Client: Which surface of the target does this binder cover? The target is the N-sulphoglucosamine sulphohydrolase C-terminal domain-containing protein from a Verrucomicrobiota bacterium, perhaps only one domain of it.
Target sequence: MEESTRAVVTSDGWKLCLRDQDFNELYNLKGDPIEAHNLYYTGTYDAVIARGRDEIHRWQETTDDHLKI
Starting sequence, a 92-residue minibinder: SPHGIVVVRYPDGNGSALAFDPDGRVTRYQLTDNGPARLISRRNASHVLEESDDIVTLYMRRKSGRLRRLMRAYKSELSPEDLEKLRAAAAQ

The predicted pose of the binder on its target:
């Protein structure tokens, strides 16, 4: 089985991708529409990541999704 | 078989690096202005490179045959030598 991904695009234009078995990703789509600059591991966007993670976890609860991410 | 390190620097001073080992492993690093490179992942894989005029996209091929994007970069953010390393990695 390959890694599983859950993703969200927030209303203010951030894309967060969380994975159980591979690296995570964060993109600012307004300034980086081709997703060339992964910001997840820079250490400066923790608040953005936390909000996107909360959105993903709420969808997991709604859909009975038990993936640990 | 080709090996070496490919470095992409972003306009904000952050960056990404991929190290291609002779045994087929790829190690991914996060780069920052003022700190050491941070190891993010290490995987064995074969690769596919997709190119347009301005952009390269490197994928790893999973055992299932599906592709997973590893890196997309503007060609202007790569040295000519590093672009050739990406091409060589995908030709394996």
């Amino acid at each position: 089985m390959e890694e599983s991904t859950r993703a969200v695009v927030t209303s203010d234009g951030w894309k967060l991708c969380l994975r159980d078995q591979d690296f995570n990703e964060l993109y600012n789509l307004k300034g980086d529409p081709i997703e060339a600059h992964n910001l997840y591991y820079t250490g400066t966007y923790d608040a953005v990541i936390a909000r996107g993670r909360d959105e993903i976890h709420r969808w997991q609860e709604t859909t009975d999704d038990h993936l640990k991410i | 078989s080709p090996h070496g390190i490919v470095v992409v620097r972003y306009p904000d001073g952050n960056g990404s690096a991929l190290a291609f080992d002779p045994d087929g492993r790829v190690t991914r690093y996060q780069l920052t202005d003022n700190g050491p490179a941070r190891l993010i992942s290490r995987r064995n894989a074969s690769h596919v490179l997709e190119e347009s005029d301005d952009i390269v996209t490197l994928y790893m091929r999973r055992k299932s045959g599906r592709l997973r994007r590893l890196m997309r970069a503007y060609k202007s953010e790569l040295s000519p030598e590093d672009l050739e390393k990406l091409r060589a990695a995908a030709a394996q």

Consultant: It covers mostly loops: the target's first three residues, Gln21 to Phe23, and Ile34 to Gly43, plus Arg19, Glu25 and Tyr27 on strands. Acids (Glu2, Glu3, Asp22, Glu25, Glu35) sit among greasy and aromatic residues (Phe23, Ile34, Tyr41). Structures and binding outcomes here are all calculated, and only experiments could confirm them.

Client: The first round combines Arg66Asn, Arg72Trp and Glu77Ile. What is the binding consequence?

Consultant: Decline, and a large one by prediction; the parent sequence stays. In the parent, binder Arg72, on strand 7, touches target Ile34 and hydrogen-bonds to its backbone. Loop residue Glu77 hydrogen-bonds to His37, while Arg66 only grazes Glu2. The variant's placement is too uncertain to read new contacts. Ile77 cannot replace a side-chain hydrogen bond, which may contribute, but the swaps can't be separated.

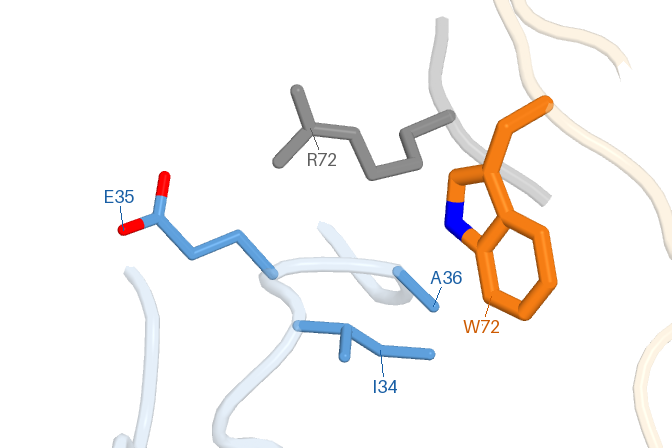
Arg72Trp near target Ile34, Glu35 and Ala36, with the old side chain gray, the new one orange and the target blue. The close-ups each come from a single predicted structure, whose polar contacts are dashed; the description keeps to bonds found in a majority of the models.

Client: Next round: Ile5Leu alone, on strand 1. How does it alter the interaction?

Consultant: The interaction is predicted to be enhanced, so the parent sequence now carries Leu5. Neither side chain steadily touches the target. Elsewhere, binder Tyr10 gains a hydrogen bond to the backbone of Asn38, and Leu39 settles against Phe23 and Tyr41. Arg38 and Ile40 give up their contacts with Tyr41. These shifts don't clearly explain the gain.

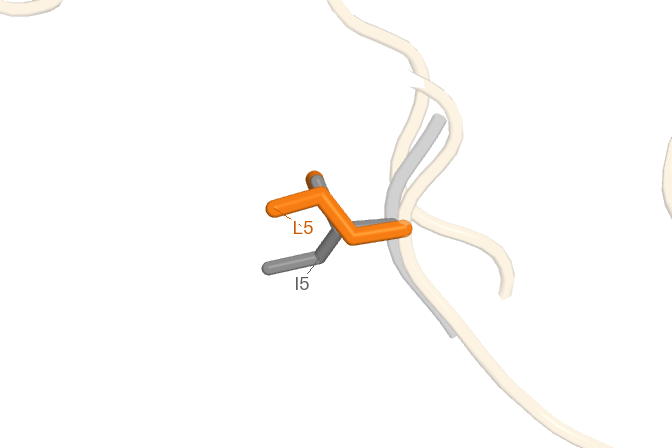
Ile5Leu, with no target residue close enough to be drawn.

Client: Leu39Ile with Tyr74Leu: what is the impact on binding strength?

Consultant: Predicted binding strength decreases, plainly but not drastically, and the parent sequence is kept. Leu39, on strand 4, touches target Phe23 and Tyr41; Ile39 keeps only Tyr41. On strand 7, Leu74 still meets Ile34, as Tyr74 did. Ser64's backbone also loses its hydrogen bond to Glu2. Ile's different shape may suit Phe23 less well, though the pair leaves that unproven.

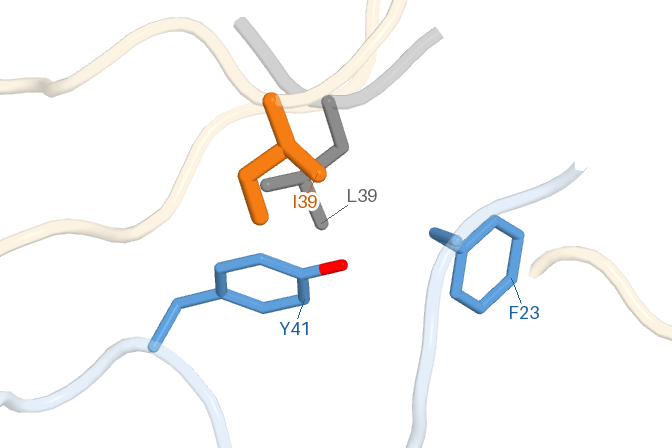
Leu39Ile beside target Phe23 and Tyr41.

Client: I hope you don't mind my asking, but do Arg62Val and Arg68Lys together reduce how well the binder holds on?

Consultant: Yes, the predicted hold is much reduced, and the parent sequence stands. Arg62, on strand 6, pairs with target Glu3 and lies along Glu2; Val62 keeps only Glu2. Arg68, on strand 7, forms salt bridges with Glu3, Asp22 and Glu25, touches Arg19 and Phe23, and hydrogen-bonds to Phe23's backbone. Lys68 retains just the Glu3 and Asp22 pairings, plus packing on Glu3. New contacts from Arg28 to Asp22 and Gln30 to Phe23 don't rescue the prediction. Lost charge pairing is a likely factor.

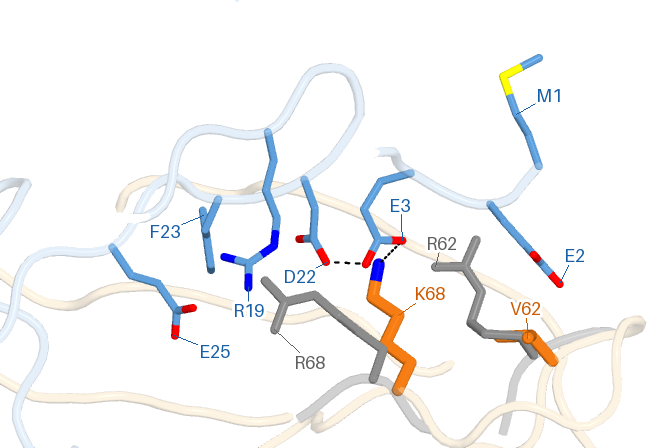
Arg62Val and Arg68Lys near target Met1, Glu2, Glu3, Arg19, Asp22, Phe23 and Glu25.

Client: Do Ser64Arg and Arg68Tyr weaken binding?

Consultant: Yes, sharply, according to the prediction, so the parent sequence is unchanged. Loop residue Ser64 hydrogen-bonds to target Glu2 through both backbone and side chain, and Arg68 holds its cluster of acids. The model can't settle where the new side chains go. Tyr68 has no positive charge to offer those acids, a plausible part of the loss.

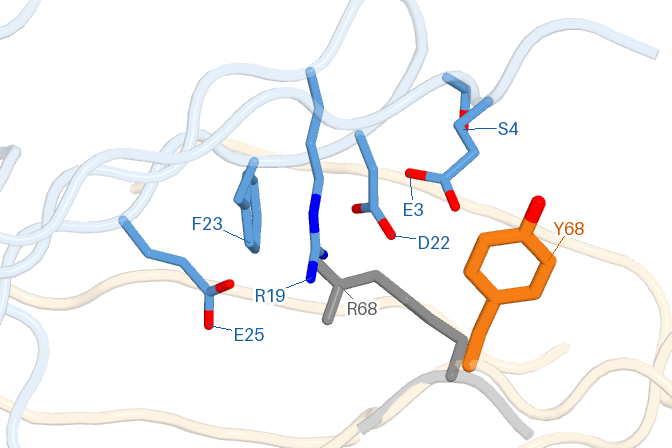
Arg68Tyr near target Glu3, Ser4, Arg19, Asp22, Phe23 and Glu25.

Client: Does the variant with Arg68Leu, Arg72Ile and Glu77Asp show enhanced affinity over the parent sequence?

Consultant: No, predicted affinity is far lower, and the parent sequence remains. Besides Arg68's acid contacts, the parent has Arg72 bonded to the backbone of target Ile34 and Glu77 bonded to His37. No new contact can be trusted in this variant. Leu68 and Ile72 bring neither charge nor side-chain hydrogen bonds, which probably hurts; Asp77's share is unknown.

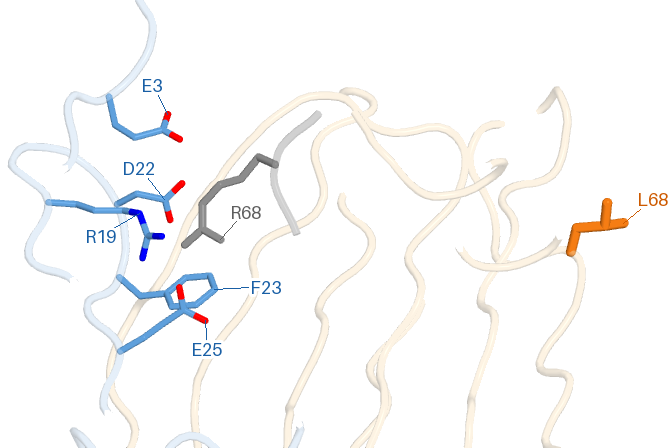
Arg68Leu laid onto the earlier design's pose, near target Glu3, Arg19, Asp22, Phe23 and Glu25.

Client: Pro2Ala, Ala37Val and Arg42Tyr: the consequence?

Consultant: Improvement, by prediction, and all three swaps join the parent sequence. Positions 2 and 37 have no steady target contact before or after. On strand 4, Arg42 forms a salt bridge with target Asp22 and a hydrogen bond to Gln21's backbone; Tyr42 hydrogen-bonds to Asp22 and rests against it. Lys63's backbone gains a bond to Glu2, while Ile40 leaves Phe23 and Arg69 loses its bond to Tyr27. Tyr can offer both a ring and a polar group here, but the gain belongs to the trio.

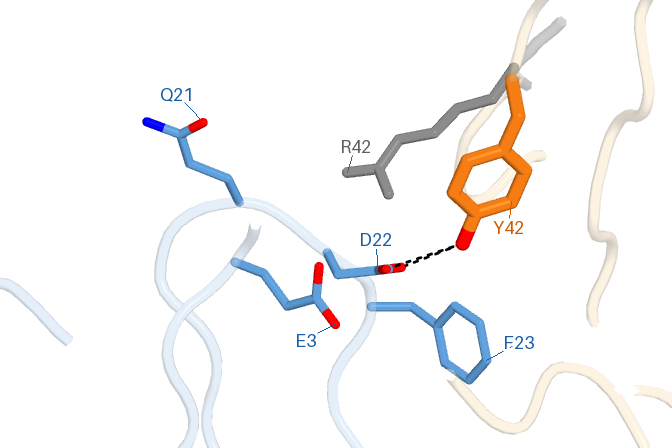
Arg42Tyr near target Glu3, Gln21, Asp22 and Phe23.

Client: How do Leu39Ala, Arg62Asn and Arg66Glu alter the interaction?

Consultant: It is predicted to be strongly diminished; the parent sequence holds its place. There, Leu39 touches target Phe23 and Tyr41, Arg62 reaches Met1's backbone, Glu2 and Glu3, and Arg66 forms salt bridges with Glu2 and Glu3. The variant's pose is unreliable. Glu66 would put a negative charge where the parent faces two acids, a likely source of repulsion, though not separable from the other swaps.

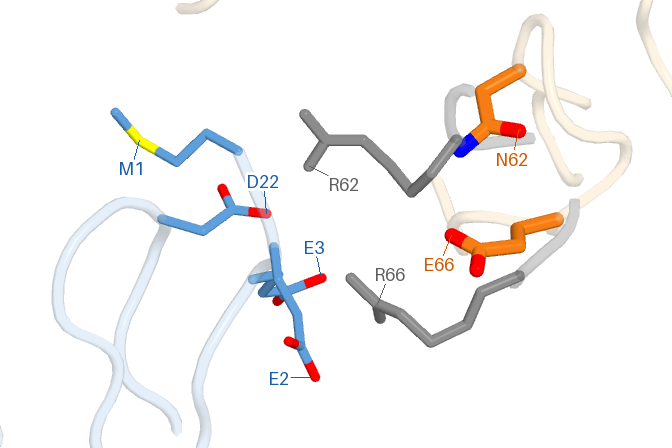
Arg62Asn and Arg66Glu near target Met1, Glu2, Glu3 and Asp22.

Client: What is the impact of Ile40Arg with Arg68Glu on binding strength?

Consultant: Predicted binding strength falls steeply, leaving the parent sequence as it was. Ile40 lies against target Asp22; Arg40 adds a salt bridge with it and touches Phe23. Glu68, however, has no steady contact where Arg68 served three acids. Tyr42 also leaves Asp22, and Pro11 leaves His37. Glu68's negative charge is poorly matched to acidic neighbors, so the new bridge at 40 may not compensate.

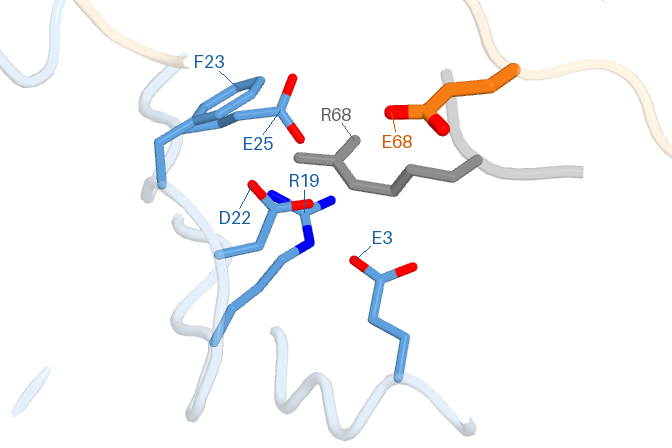
Arg68Glu near target Glu3, Arg19, Asp22, Phe23 and Glu25.

Client: If I may ask, do Leu39Tyr and Arg62Leu reduce the hold on the target?

Consultant: Yes, greatly, in the prediction, and the parent sequence carries on. Leu39 sits with target Phe23 and Tyr41, while Arg62 pairs with Glu3, touches Glu2 and bonds to Met1's backbone. The replacements can't be placed with confidence. Leu62 cannot form a salt bridge, and Tyr39 is bulkier than Leu; either might contribute.

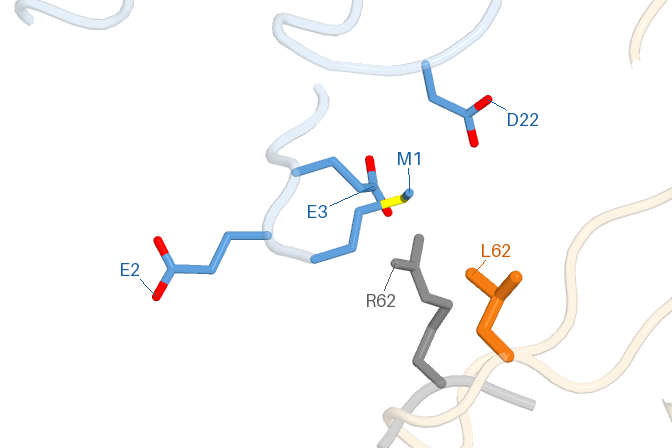
Arg62Leu near target Met1, Glu2, Glu3 and Asp22.

Client: Does combining Tyr42Ser and Arg69Gln weaken binding?

Consultant: Yes, the predicted loss is large, and the parent sequence stays. Tyr42's contacts with target Asp22 vanish with Ser42. Arg69, on strand 7, forms salt bridges with Glu25 and Glu35; Gln69 makes only faint contact with Phe23, Tyr27 and Glu35. Arg62 gains a bridge to Asp22, but Arg28 leaves Phe23. Neutral Gln cannot replace Arg's charge pairing, a probable contributor alongside the smaller Ser.

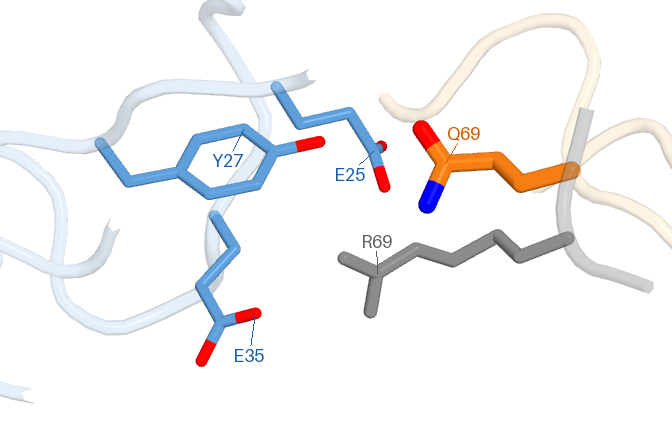
Arg69Gln near target Glu25, Tyr27 and Glu35.

Client: Does the variant with Tyr10Asp, Arg66Phe and Tyr74Gly have enhanced affinity over the parent sequence?

Consultant: No, its predicted affinity is far below the parent's, which is retained. Tyr10 touches target His37 and bonds to Asn38's backbone, Arg66 pairs with Glu2 and Glu3, and Tyr74 covers Ile34 and Ala36. What replaces these contacts is unclear, as the pose is doubtful. Gly74 has no side chain to cover anything, and Phe66 no charge, so lost contact is a reasonable suspicion.

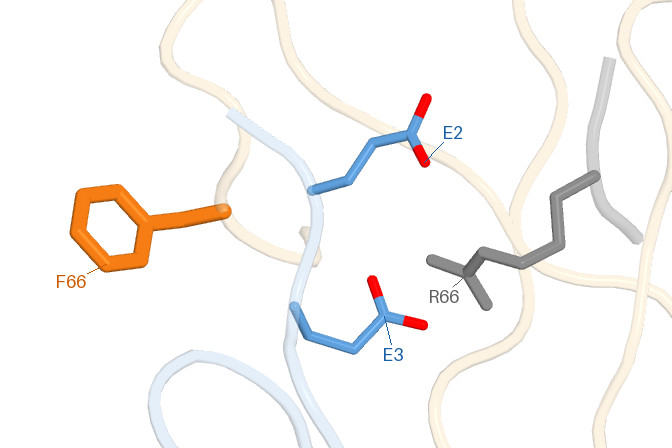
Arg66Phe laid onto the earlier design's pose, near target Glu2 and Glu3.

Client: Arg66Met and Arg69Asp: one word?

Consultant: Decline, again large and predicted, with no change to the parent sequence. Met66 loses steady contact with target Glu2 and Glu3. Asp69 replaces salt bridges to Glu25 and Glu35 with a like charge close to Glu25. Tyr10's bond to Asn38 and Arg72's packing against Ile34 also go. Repulsion at 69 and lost pairing at 66 both fit, without showing which matters more.

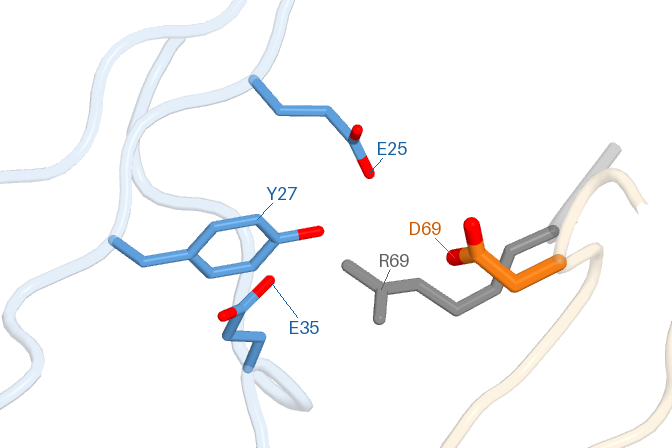
Arg69Asp near target Glu25, Tyr27 and Glu35.

Client: How do Ile40Val and Arg68Lys alter the interaction?

Consultant: The predicted interaction is severely diminished, and the parent sequence survives. Val40 touches target Phe23 instead of Asp22. Lys68 keeps Glu3 and Asp22 but loses Glu25 and Phe23, while still sitting near Arg19's like charge. Lys63's backbone bond to Glu2 and Arg66's bridge to Glu3 disappear too. Lys carries the same charge as Arg but has fewer hydrogen-bonding groups, which may explain part of the drop.

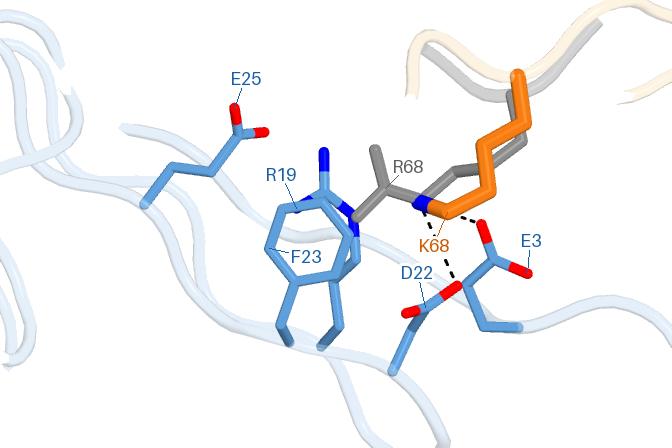
Arg68Lys near target Glu3, Arg19, Asp22, Phe23 and Glu25.

Client: Asn34Arg with His47Leu: what happens to binding strength?

Consultant: Predicted binding strength increases, and both swaps enter the parent sequence. Loop residue Asn34 has no steady contact; Arg34 hydrogen-bonds to the backbone of target Thr42. Position 47, on strand 5, touches nothing steadily either way. Arg's longer, polar side chain plausibly helps, though Leu47's contribution isn't isolated.

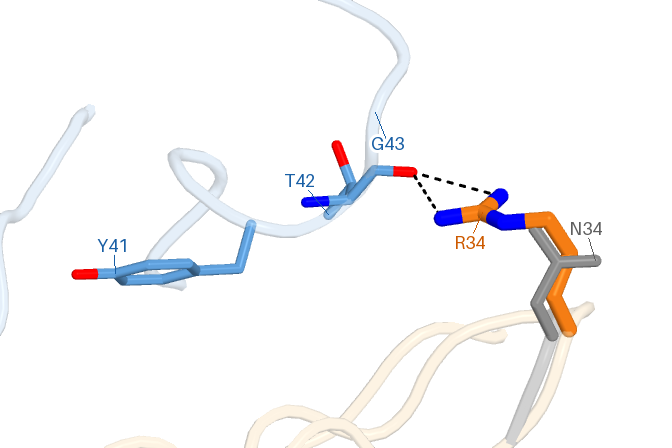
Asn34Arg near target Tyr41, Thr42 and Gly43.

Client: Might I ask whether Arg34Asn, Ile40Thr and Tyr42Met reduce the hold?

Consultant: Yes, the predicted hold drops heavily, so the parent sequence keeps Arg34, Ile40 and Tyr42. Asn34 loses the bond to target Thr42, Thr40 moves from Asp22 to Phe23, and Met42 loses Asp22. Gln30 gains a bond to Asn38's backbone and Arg62 a bridge to Asp22, yet the prediction is still poor. Met can't supply Tyr's polar group, one possible reason among three swaps.

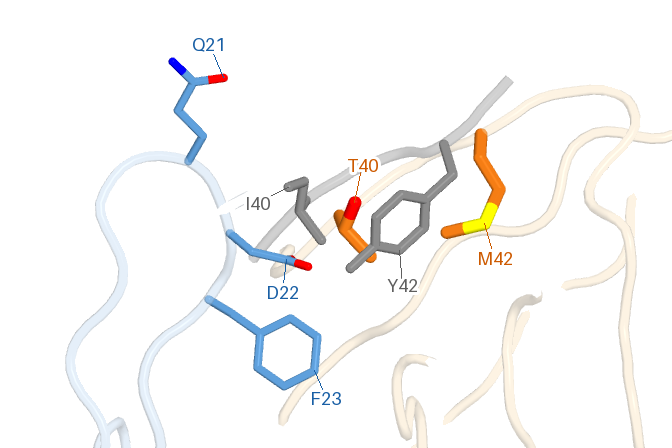
Ile40Thr and Tyr42Met near target Gln21, Asp22 and Phe23.

Client: And do Ile40Gln, Arg68Lys and Arg72Tyr weaken binding?

Consultant: Yes, by a wide margin in the prediction; the parent sequence is unchanged. Gln40 hydrogen-bonds to target Asp22, and Tyr72 touches Ile34, Glu35 and Ala36 but loses Arg72's bond to Ile34's backbone. Lys68 again keeps Glu3 and Asp22 without Glu25 or Phe23. Tyr10, Ser64 and Arg66 each lose a polar contact as well. Reduced charge pairing around 68 is a plausible contributor.

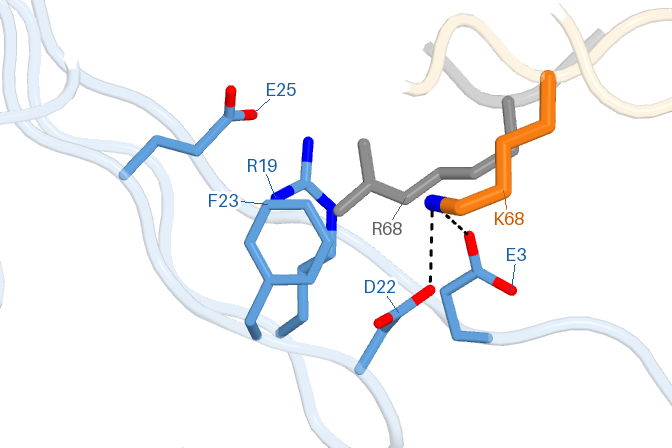
Arg68Lys near target Glu3, Arg19, Asp22, Phe23 and Glu25.

Client: Which sequence comes out best overall?

Consultant: The parent sequence from the Asn34Arg and His47Leu round, predicted to bind far better than the start. It carries Pro2Ala, Ile5Leu, Asn34Arg, Ala37Val, Arg42Tyr and His47Leu.
Final sequence: SAHGLVVVRYPDGNGSALAFDPDGRVTRYQLTDRGPVRLISYRNASLVLEESDDIVTLYMRRKSGRLRRLMRAYKSELSPEDLEKLRAAAAQ

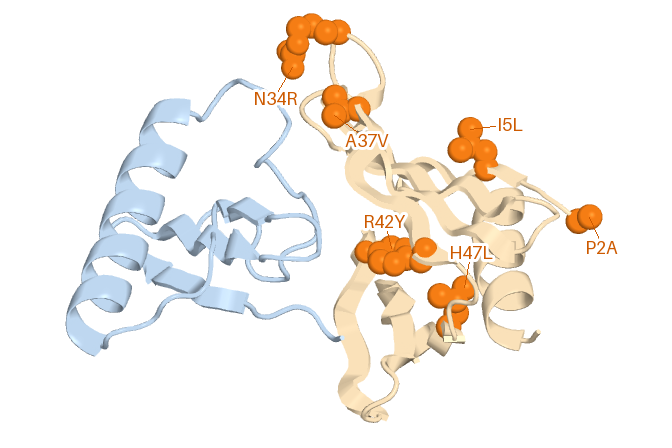
The whole final complex, with the target pale blue, the binder pale orange and the side chains changed from the start as orange spheres.

Client: So what does this target want from a binder?

Consultant: The predictions favor positive charge facing its acids: Arg62 and Arg66 toward Glu2 and Glu3, Arg68 toward Glu3, Asp22 and Glu25, and Arg69 toward Glu35. Every variant that replaces any of them fares far worse, even with Lys at 68, though always alongside other swaps. Avoid acids at 66, 68 and 69.

They also favor Leu39 against Phe23 and Tyr41, where Ile, Ala and Tyr all appear in losing combinations. Tyr42 suits Asp22 better than Ser or Met appears to, again judging from combinations. Around the edge, keep Tyr10 and Glu77 near His37, Arg72 and Tyr74 near Ile34, Ser64 at Glu2, and a long polar Arg34 reaching Thr42's backbone.

Position 40 stays open: Arg, Val, Thr and Gln all lose there, but always with a swap at 68 or 42. And Leu5 is a reminder that a residue without steady target contact can still improve the prediction, for reasons the contacts don't reveal.